# A minibinder against a carboxymuconolactone decarboxylase-like protein

The target is a Pseudoalteromonas protein containing a carboxymuconolactone decarboxylase-like domain, and the sequence used may cover only part of the protein.

Target sequence: MLKVNNHTKYSLVAAIAALAAMGELYRLKSLLNEGLDQGLTIDELNSAFSYMVRFIGLPRALNSLNVLKQICLQRQPNSTVLVEQEIEQTSTASVNAANNRLSQQCLLAIKLGTLAVDDNFEPLLQTHLAACLDSQFEVTHINTVINSLAIKADINVAMRANVSFANLLAHA

Starting binder, 70 residues: DDDDDDDDDDDEDEERRIIVIWFFVGAFLFRIMKGGDPDDVIKEILKEFKDEEDKEAFKKLVKEAIKMLR

This is the structural model for those sequences.
Amino acid sequence: MLKVNNHTKYSLVAAIAALAAMGELYRLKSLLNEGLDQGLTIDELNSAFSYMVRFIGLPRALNSLNVLKQICLQRQPNSTVLVEQEIEQTSTASVNAANNRLSQQCLLAIKLGTLAVDDNFEPLLQTHLAACLDSQFEVTHINTVINSLAIKADINVAMRANVSFANLLAHA
Amino acid sequence: DDDDDDDDDDDEDEERRIIVIWFFVGAFLFRIMKGGDPDDVIKEILKEFKDEEDKEAFKKLVKEAIKMLR
């Protein structure tokens, strides 16, 4: 199938972020394996979940990192130390843009997918969508994320993002 | 003979269908946010679909979208 490239990487990690934020760990494991098969790296995924701590809290982020650890053990049995070390670094609030393996587009997409999970995030989602349009994350990028959410994550998450985006555009 | 069964094309066609349907859901949402009547906007957008399966998928999605607005 299609290999992940810079144009699709952000949309894939957004769907991964949505499943992690939902706590859908079984589905998350399946999508993480798909992402790795398509060219996402362990470092990129570890960075994504570390970034998410600020939105979903440490327990949910750690659950997602543990799923990633399980996948790493299945693929490369001697790789457990790397994932655990990055979890410890995340807990010290060492998450910053300079140490992030992910592009700004990926970070914007992860936040979009995360915030679309719950109605309680709606004010933050509106602010974030506005920030996306002021950056390198244009209308086509936002629509690509919404499509990825619909296809690979959850239809209700995709709809919430789409409704929020339409509302932003109508009142801009 | 199996070369005629290009499975990659079927998956890409389904994703393209989903992308097109969601494009029109976005158009619907934008138009009703601008004050359009939902029933009128639905009628106009349905003219853009040729496949009855796509029409039904679109109608189901906009019904869910209207529920989220309320």
């Amino acid at each position: 199938m299609l290999k992940v490239n810079n144009h699709t990487k952000y949309s894939l990690v957004a769907a991964i972020a949505a499943l992690a934020a939902m706590g859908e760990l079984y589905r998350l494991k399946s999508l993480l394996n798909e992402g790795l098969d398509q060219g996402l790296t362990i470092d990129e995924l570890n960075s994504a979940f570390s970034y998410m701590v600020r939105f979903i809290g440490l327990p949910r982020a750690l659950n997602s990192l543990n799923v990633l650890k399980q996948i790493c053990l299945q693929r490369q049995p001697n790789s457990t130390v790397l994932v655990e070390q990055e979890i410890e670094q995340t807990s010290t609030a060492s998450v910053n843009a300079a140490n992030n393996r992910l592009s700004q587009q990926c970070l914007l997409a992860i936040k979009l997918g995360t915030l679309a999970v719950d109605d309680n995030f709606e004010p933050l989602l509106q602010t974030h969508l506005a920030a996306c349009l002021d950056s390198q994350f244009e209308v086509t990028h936002i629509n690509t994320v919404i499509n990825s959410l619909a296809i690979k994550a959850d239809i209700n998450v995709a709809m919430r993002a789409n409704v929020s985006f339409a509302n932003l555009l109508a009142h801009a | 003979d199996d070369d005629d069964d290009d499975d990659d094309d079927d998956d890409e066609d389904e994703e393209r269908r989903i992308i097109v349907i969601w494009f029109f859901v976005g158009a619907f949402l934008f138009r009703i946010m601008k004050g359009g009547d939902p029933d009128d906007v639905i009628k106009e957008i349905l003219k853009e679909f040729k496949d009855e399966e796509d029409k039904e998928a679109f109608k189901k999605l906009v019904k869910e979208a209207i529920k989220m607005l309320r």

The site lies on helices near the target's C-terminus, where the nonpolar I151, I155, M159, V163, L169 and A170 mingle with asparagines such as N147 and N162. The binder lays helix 1 along this surface, while its helix 3 meets the region around the target's M159.

All structures and binding effects here are model predictions, and experiments might show otherwise. Replacements are always in the binder, and each design is made from and compared with the current lead, initially the starting binder.

## 1. F30->T, A65->L and L69->I

In silico, affinity declines with F30->T, A65->L and L69->I, and the starting binder remains the lead. In that binder, F30 of helix 1 covers the target's L169 and A170. On helix 3, A65 rests on the target's M159 and L69 grazes its V163. Threonine offers much less nonpolar surface than phenylalanine, but the variant has no reliable pose to show which replacement matters.

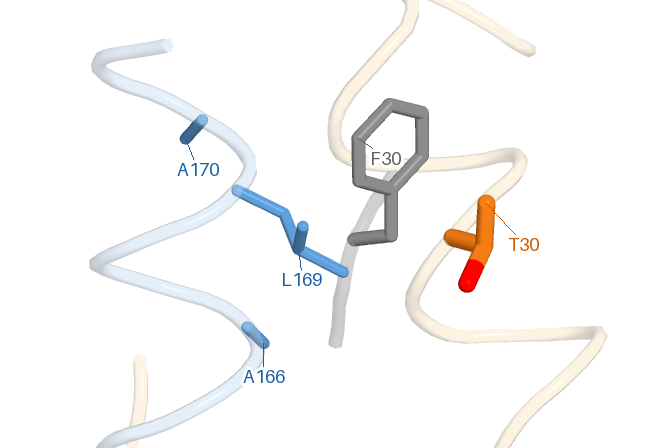
F30->T beside the target's A166, L169 and A170, with the old side chain gray, the new one orange and target residues blue. Throughout, dashed lines are the polar contacts of just the one model drawn; a bond that most other predictions lack is treated as absent in the text.

## 2. W22->M, G26->Q and K50->E

The design with W22->M, G26->Q and K50->E is predicted to bind far more tightly and becomes the lead. In helix 1, M22 gives up tryptophan's contacts with the target's I146 and I155, keeps A150, A158, M159 and N162, and adds a backbone hydrogen bond with N162. One turn along, glycine scarcely reached the target, whereas Q26 hydrogen-bonds to its N143 and N162. Loop position 50 makes no lasting contact either way.

A glutamine amide both donates and accepts hydrogen bonds, which suits asparagine partners, and flexible methionine may fit more easily than a rigid indole. Their separate contributions are unknown.

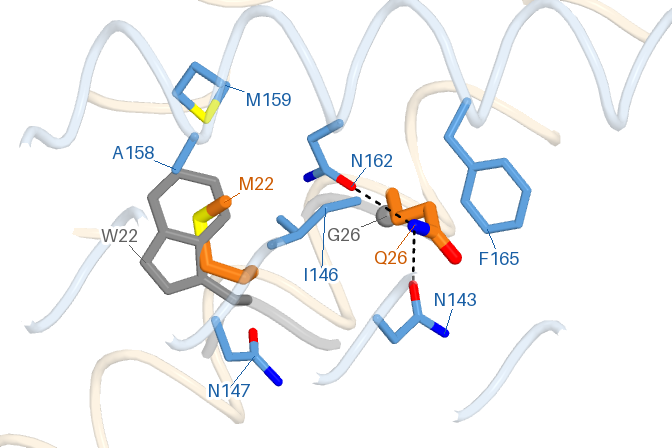
W22->M and G26->Q among target residues including N143, A158, M159 and N162.

## 3. I19->N, F30->W, M33->L and L61->F

The complex bearing I19->N, F30->W, M33->L and L61->F is predicted to be much looser, so the lead stands. In the lead, I19 touches the target's N147 and I151, F30 its L169 and A170, M33 its A166, N167 and A170, and L61 its I155 and M159. Larger rings and a branched leucine could disturb this fit, but no dependable pose emerges to confirm it.

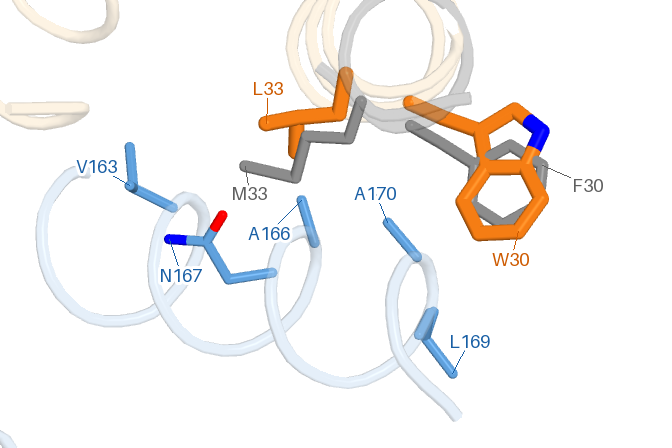
M33->L and F30->W near the target's A166, N167, L169 and A170.

## 4. I18->L, L29->M and M68->V

With I18->L, L29->M and M68->V, the model expects a far worse binder, and the lead is kept. The original side chains meet the target at I151 (from I18), V163 and A166 (from L29), and M159 and V163 (from M68). All stay nonpolar, so shape or reach may be at fault, although the variant cannot be placed with confidence.

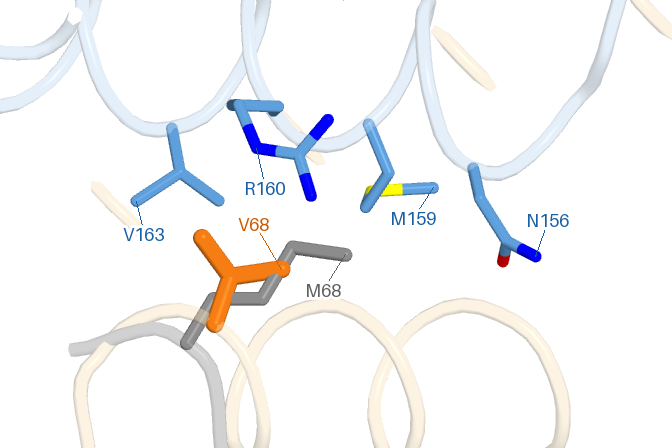
M68->V opposite the target's N156, M159, R160 and V163.

## 5. Q26->Y

Q26->Y sharply lowers computed affinity and is not kept. Tyrosine lies against the target's N162, A166 and L169 but loses glutamine's hydrogen bonds to N143 and N162. The binder's K34 also stops packing against the target's A170. This single replacement suggests that matched polar groups are worth more here than added aromatic surface.

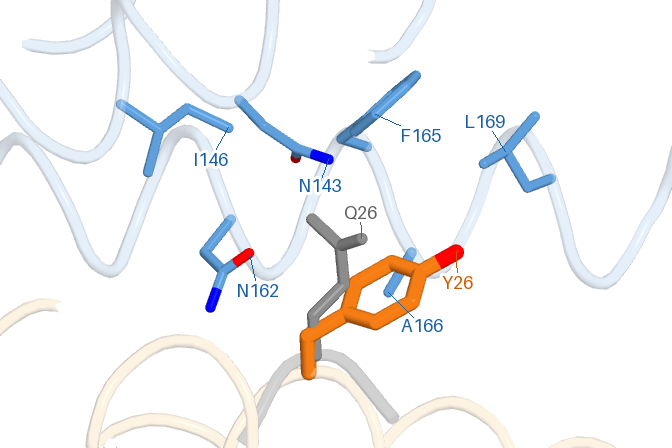
Q26->Y among the target's N143, N162, A166 and L169.

## 6. Q26->R, V41->F and M68->F

Together, Q26->R, V41->F and M68->F are predicted to bind much more loosely, leaving the lead unchanged. R26 still hydrogen-bonds to the target's N143 but only packs against N162, and the binder's M22 loses its backbone bond to that residue. F68 retains the target's M159 and V163 and touches R160, while position 41 in helix 2 stays off the interface. Arginine's side chain donates hydrogen bonds without accepting them, so weaker pairing with N162 is one possible cause.

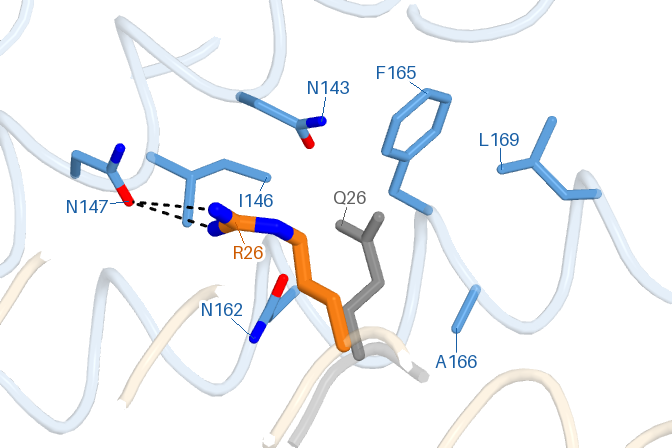
Q26->R near the target's N143, N147 and N162.

## 7. E15->F

The complex with E15->F is likely far looser, according to the model, and the lead stands. E15 in helix 1 rests on the target's I151, next to K152. A ring might seem a good partner for isoleucine, yet the variant has no trustworthy pose. Added bulk or the loss of negative charge near the lysine could be responsible.

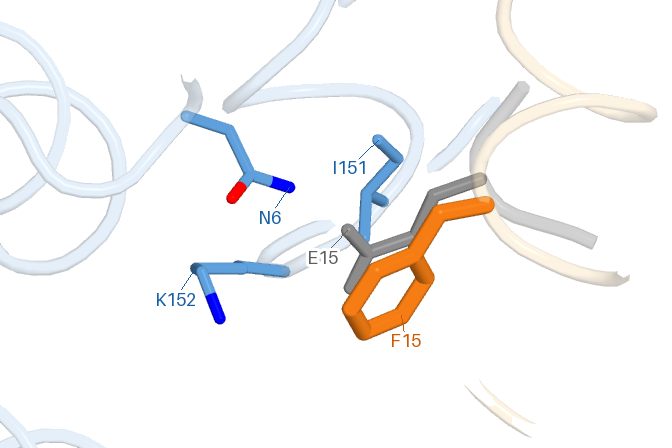
E15->F near the target's N6, I151 and K152.

## 8. E64->I

E64->I gives a better predicted binder and becomes the lead. Glutamate at this helix 3 position had no persistent target contact. Isoleucine packs against the target's M159, and the binder's neighbouring A65 regains a contact with it that was lost in design 2. The gain probably comes from enclosing the methionine more fully in nonpolar surface.

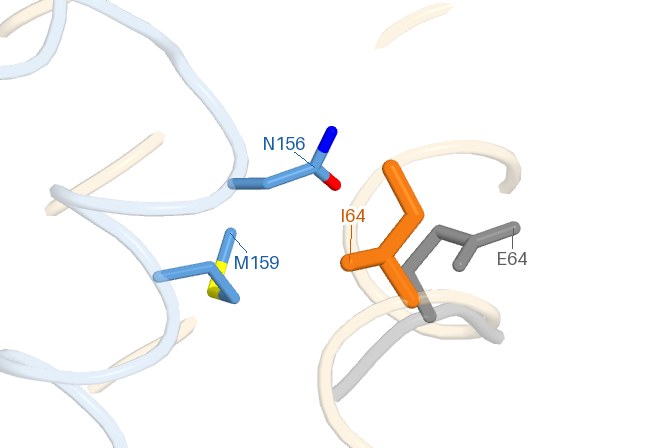
E64->I beside the target's N156 and M159.

## 9. A65->Y

Modelled affinity falls steeply with A65->Y, which is discarded. Alanine sat against the target's M159, whereas tyrosine meets V163 instead. On binder helix 1, L29 picks up the target's N162, but M22 loses its backbone bond there, and F30 and K34 no longer pack on the target's A170. These distant changes suggest that a large side chain at 65 shifts the seating of the binder.

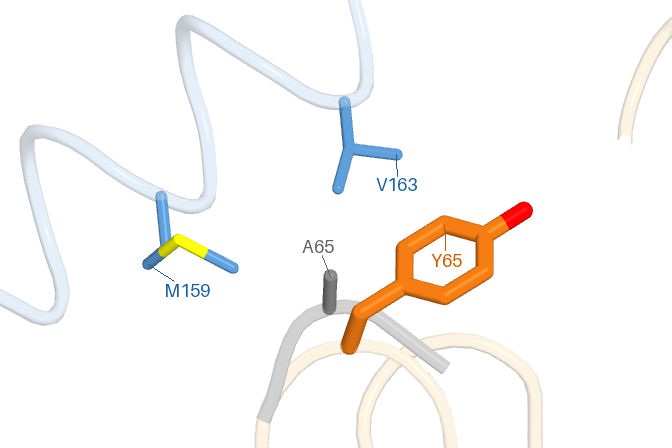
A65->Y with the target's M159 and V163.

## 10. R16->E

R16->E is probably indistinguishable from the lead in predicted binding and is not carried forward. Neither side chain holds a contact with the target, which may be why this helix 1 position tolerates a charge reversal.

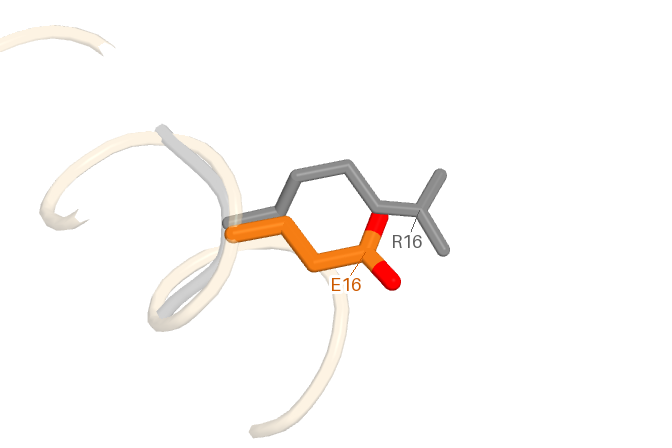
R16->E, with no target residue close enough to be drawn.

## 11. E15->R, K34->Y and L69->M

The complex carrying E15->R, K34->Y and L69->M is computed to be far looser, so the lead stays. R15 still touches the target's I151 but brings positive charge close to its K152. At the other end of helix 1, K34 hydrogen-bonded to the backbone of the target's A170, whereas Y34 only brushes L169 and A170. M69, like leucine, just reaches the target's V163, and the binder's M22 loses its backbone bond. Charge repulsion and the missing hydrogen bonds may all contribute.

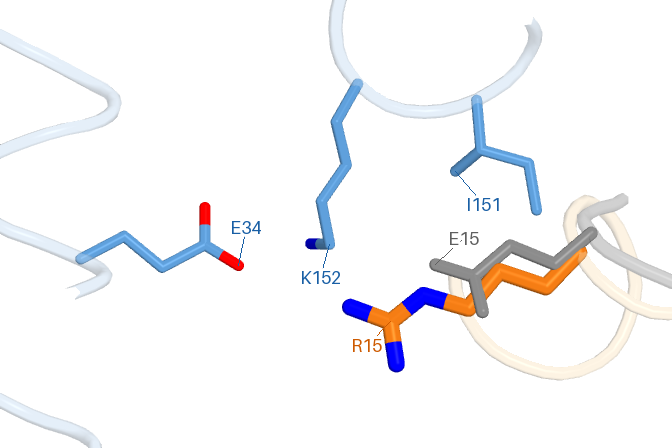
E15->R near the target's E34, I151 and K152.

## 12. I18->M, Q26->D, F30->A and M68->K

The variant with I18->M, Q26->D, F30->A and M68->K is a much worse binder in the predictions and is dropped. It has no credible pose, so only chemistry suggests reasons. Aspartate may be too short to span the target's N143 and N162, alanine covers little of its L169 and A170, and lysine puts positive charge near its R160. The effect of methionine facing the target's I151 is unclear.

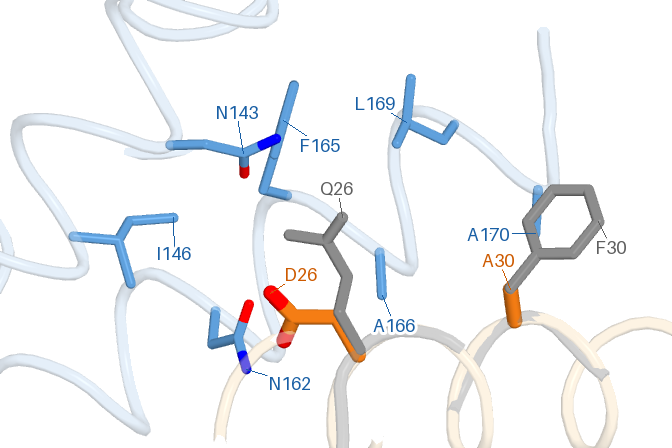
Q26->D and F30->A, laid onto the earlier design's pose, near the target's N143, N162, L169 and A170.

## 13. I18->F, M22->N and L61->H

In silico, I18->F, M22->N and L61->H reduce affinity greatly, and the lead is retained. F18 spreads from the target's I151 onto N147, A150, I155 and M159. N22 hydrogen-bonds to the target's N147 and N162 but abandons methionine's packing on A150, A158 and M159. H61 keeps leucine's partners, the target's I155 and M159, while the binder's V25 and A65 lose M159. The new contacts may not repay the cost of putting polar groups on this nonpolar patch.

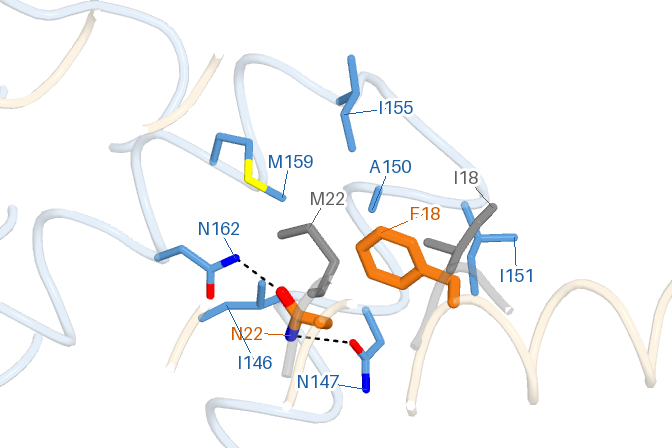
M22->N and I18->F among the target's N147, A150, I151, M159 and N162.

## 14. I19->S, L29->A, K60->E and M68->L

With I19->S, L29->A, K60->E and M68->L, predicted binding is tighter, and this design becomes the lead. S19 trades packing on the target's N147 and I151 for a hydrogen bond to N147. A29 withdraws to light contact with the target's V163 and A166, while the binder's Q26 gains A166 and its M33 exchanges A166 for H171. L68 rests on the target's M159 and V163, where methionine touched N156, M159 and R160. Position 60 remains away from the target.

Serine's hydroxyl suits an asparagine, and leucine suits the nonpolar patch, but no replacement can be credited individually.

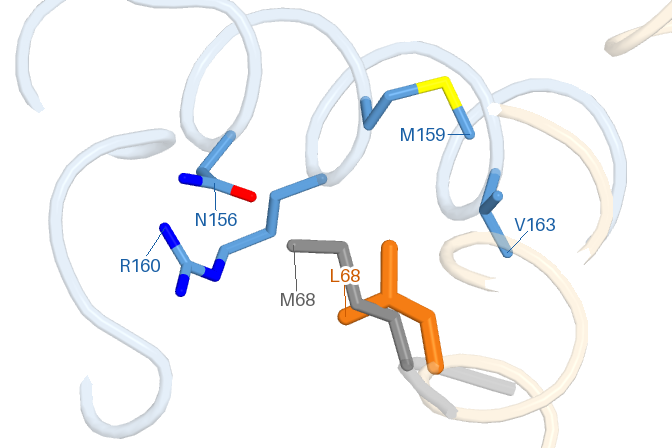
M68->L facing the target's N156, M159, R160 and V163.

## 15. L61->K, A65->L and L69->Y

The helix 3 replacements L61->K, A65->L and L69->Y are expected to loosen binding greatly and are not kept. K61 brings a charged side chain to the target's I155 and M159, L65 presses on M159 and V163 where alanine barely reached, and Y69 loses V163. The binder's E15 gains a salt bridge to the target's K152, but S19 loses its hydrogen bond to N147 and M22 its backbone bond to N162. As in design 9, bulk at 65 may be displacing helix 1.

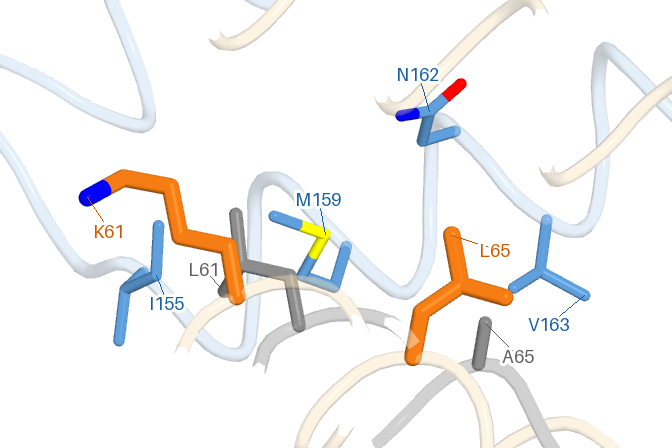
L61->K and A65->L against the target's I155, M159, N162 and V163.

## 16. Q26->R, K34->G, D39->E and A65->L

The model rates the variant with Q26->R, K34->G, D39->E and A65->L a far worse binder, and the lead stands. No pose is secure enough to interpret. Arginine at 26 and leucine at 65 have both accompanied earlier declines, and glycine removes the side chain that met the target's A170. D39 in helix 2 had no stable target contact.

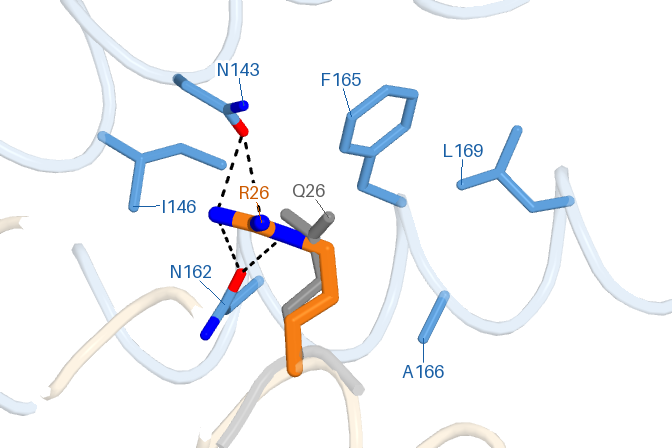
Q26->R near the target's N143, N162 and A166.

## What the target wants from a binder

Design 14 is the best overall, with a confidently modelled interface and far better predicted binding than the start. It carries I19->S, W22->M, G26->Q, L29->A, K50->E, K60->E, E64->I and M68->L.

Final sequence: DDDDDDDDDDDEDEERRISVIMFFVQAFAFRIMKGGDPDDVIKEILKEFEDEEDKEAFKELVKIAIKLLR

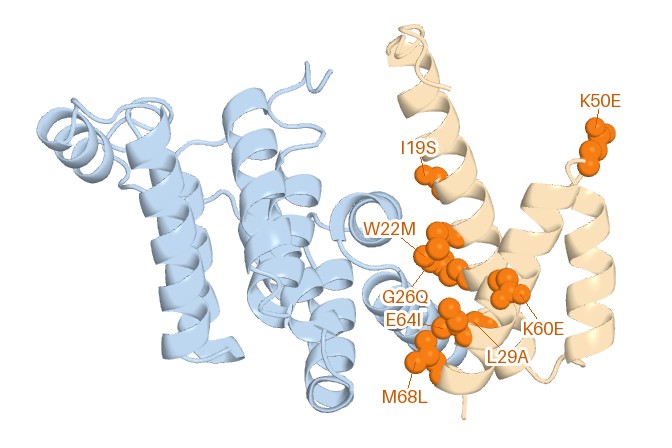
The final complex, with the target pale blue, the binder pale orange and side chains that differ from the start as orange spheres.

At the centre of helix 1, the predictions favor glutamine at 26, pairing with the target's N143 and N162, beside a flexible, nonpolar methionine at 22 over A150, A158 and M159. A small hydroxyl at 19 fits the target's N147, and alanine suffices at 29, although both arrived in a group. At one end of the helix, the binder's E15 and I18 meet the target's I151. At the other, its F30, M33 and K34 gather around the target's A170, with K34 bonding to the backbone.

Around the target's M159 and V163, the predictions favor aliphatic side chains: the binder's V25, L61, I64, L68 and L69, with a small alanine at 65. Isoleucine at 64 is the only gain traced to a single replacement.

They most clearly disfavor aromatic rings at 15, 26 and 65, each tested alone. Grouped replacements also caution against positive charge near the target's K152, charged residues at 26, leucine at 65, and polar side chains at 22 or 61. Extra contacts are a poor guide to predicted affinity when they come at the expense of the hydrogen bonds to the target's N162.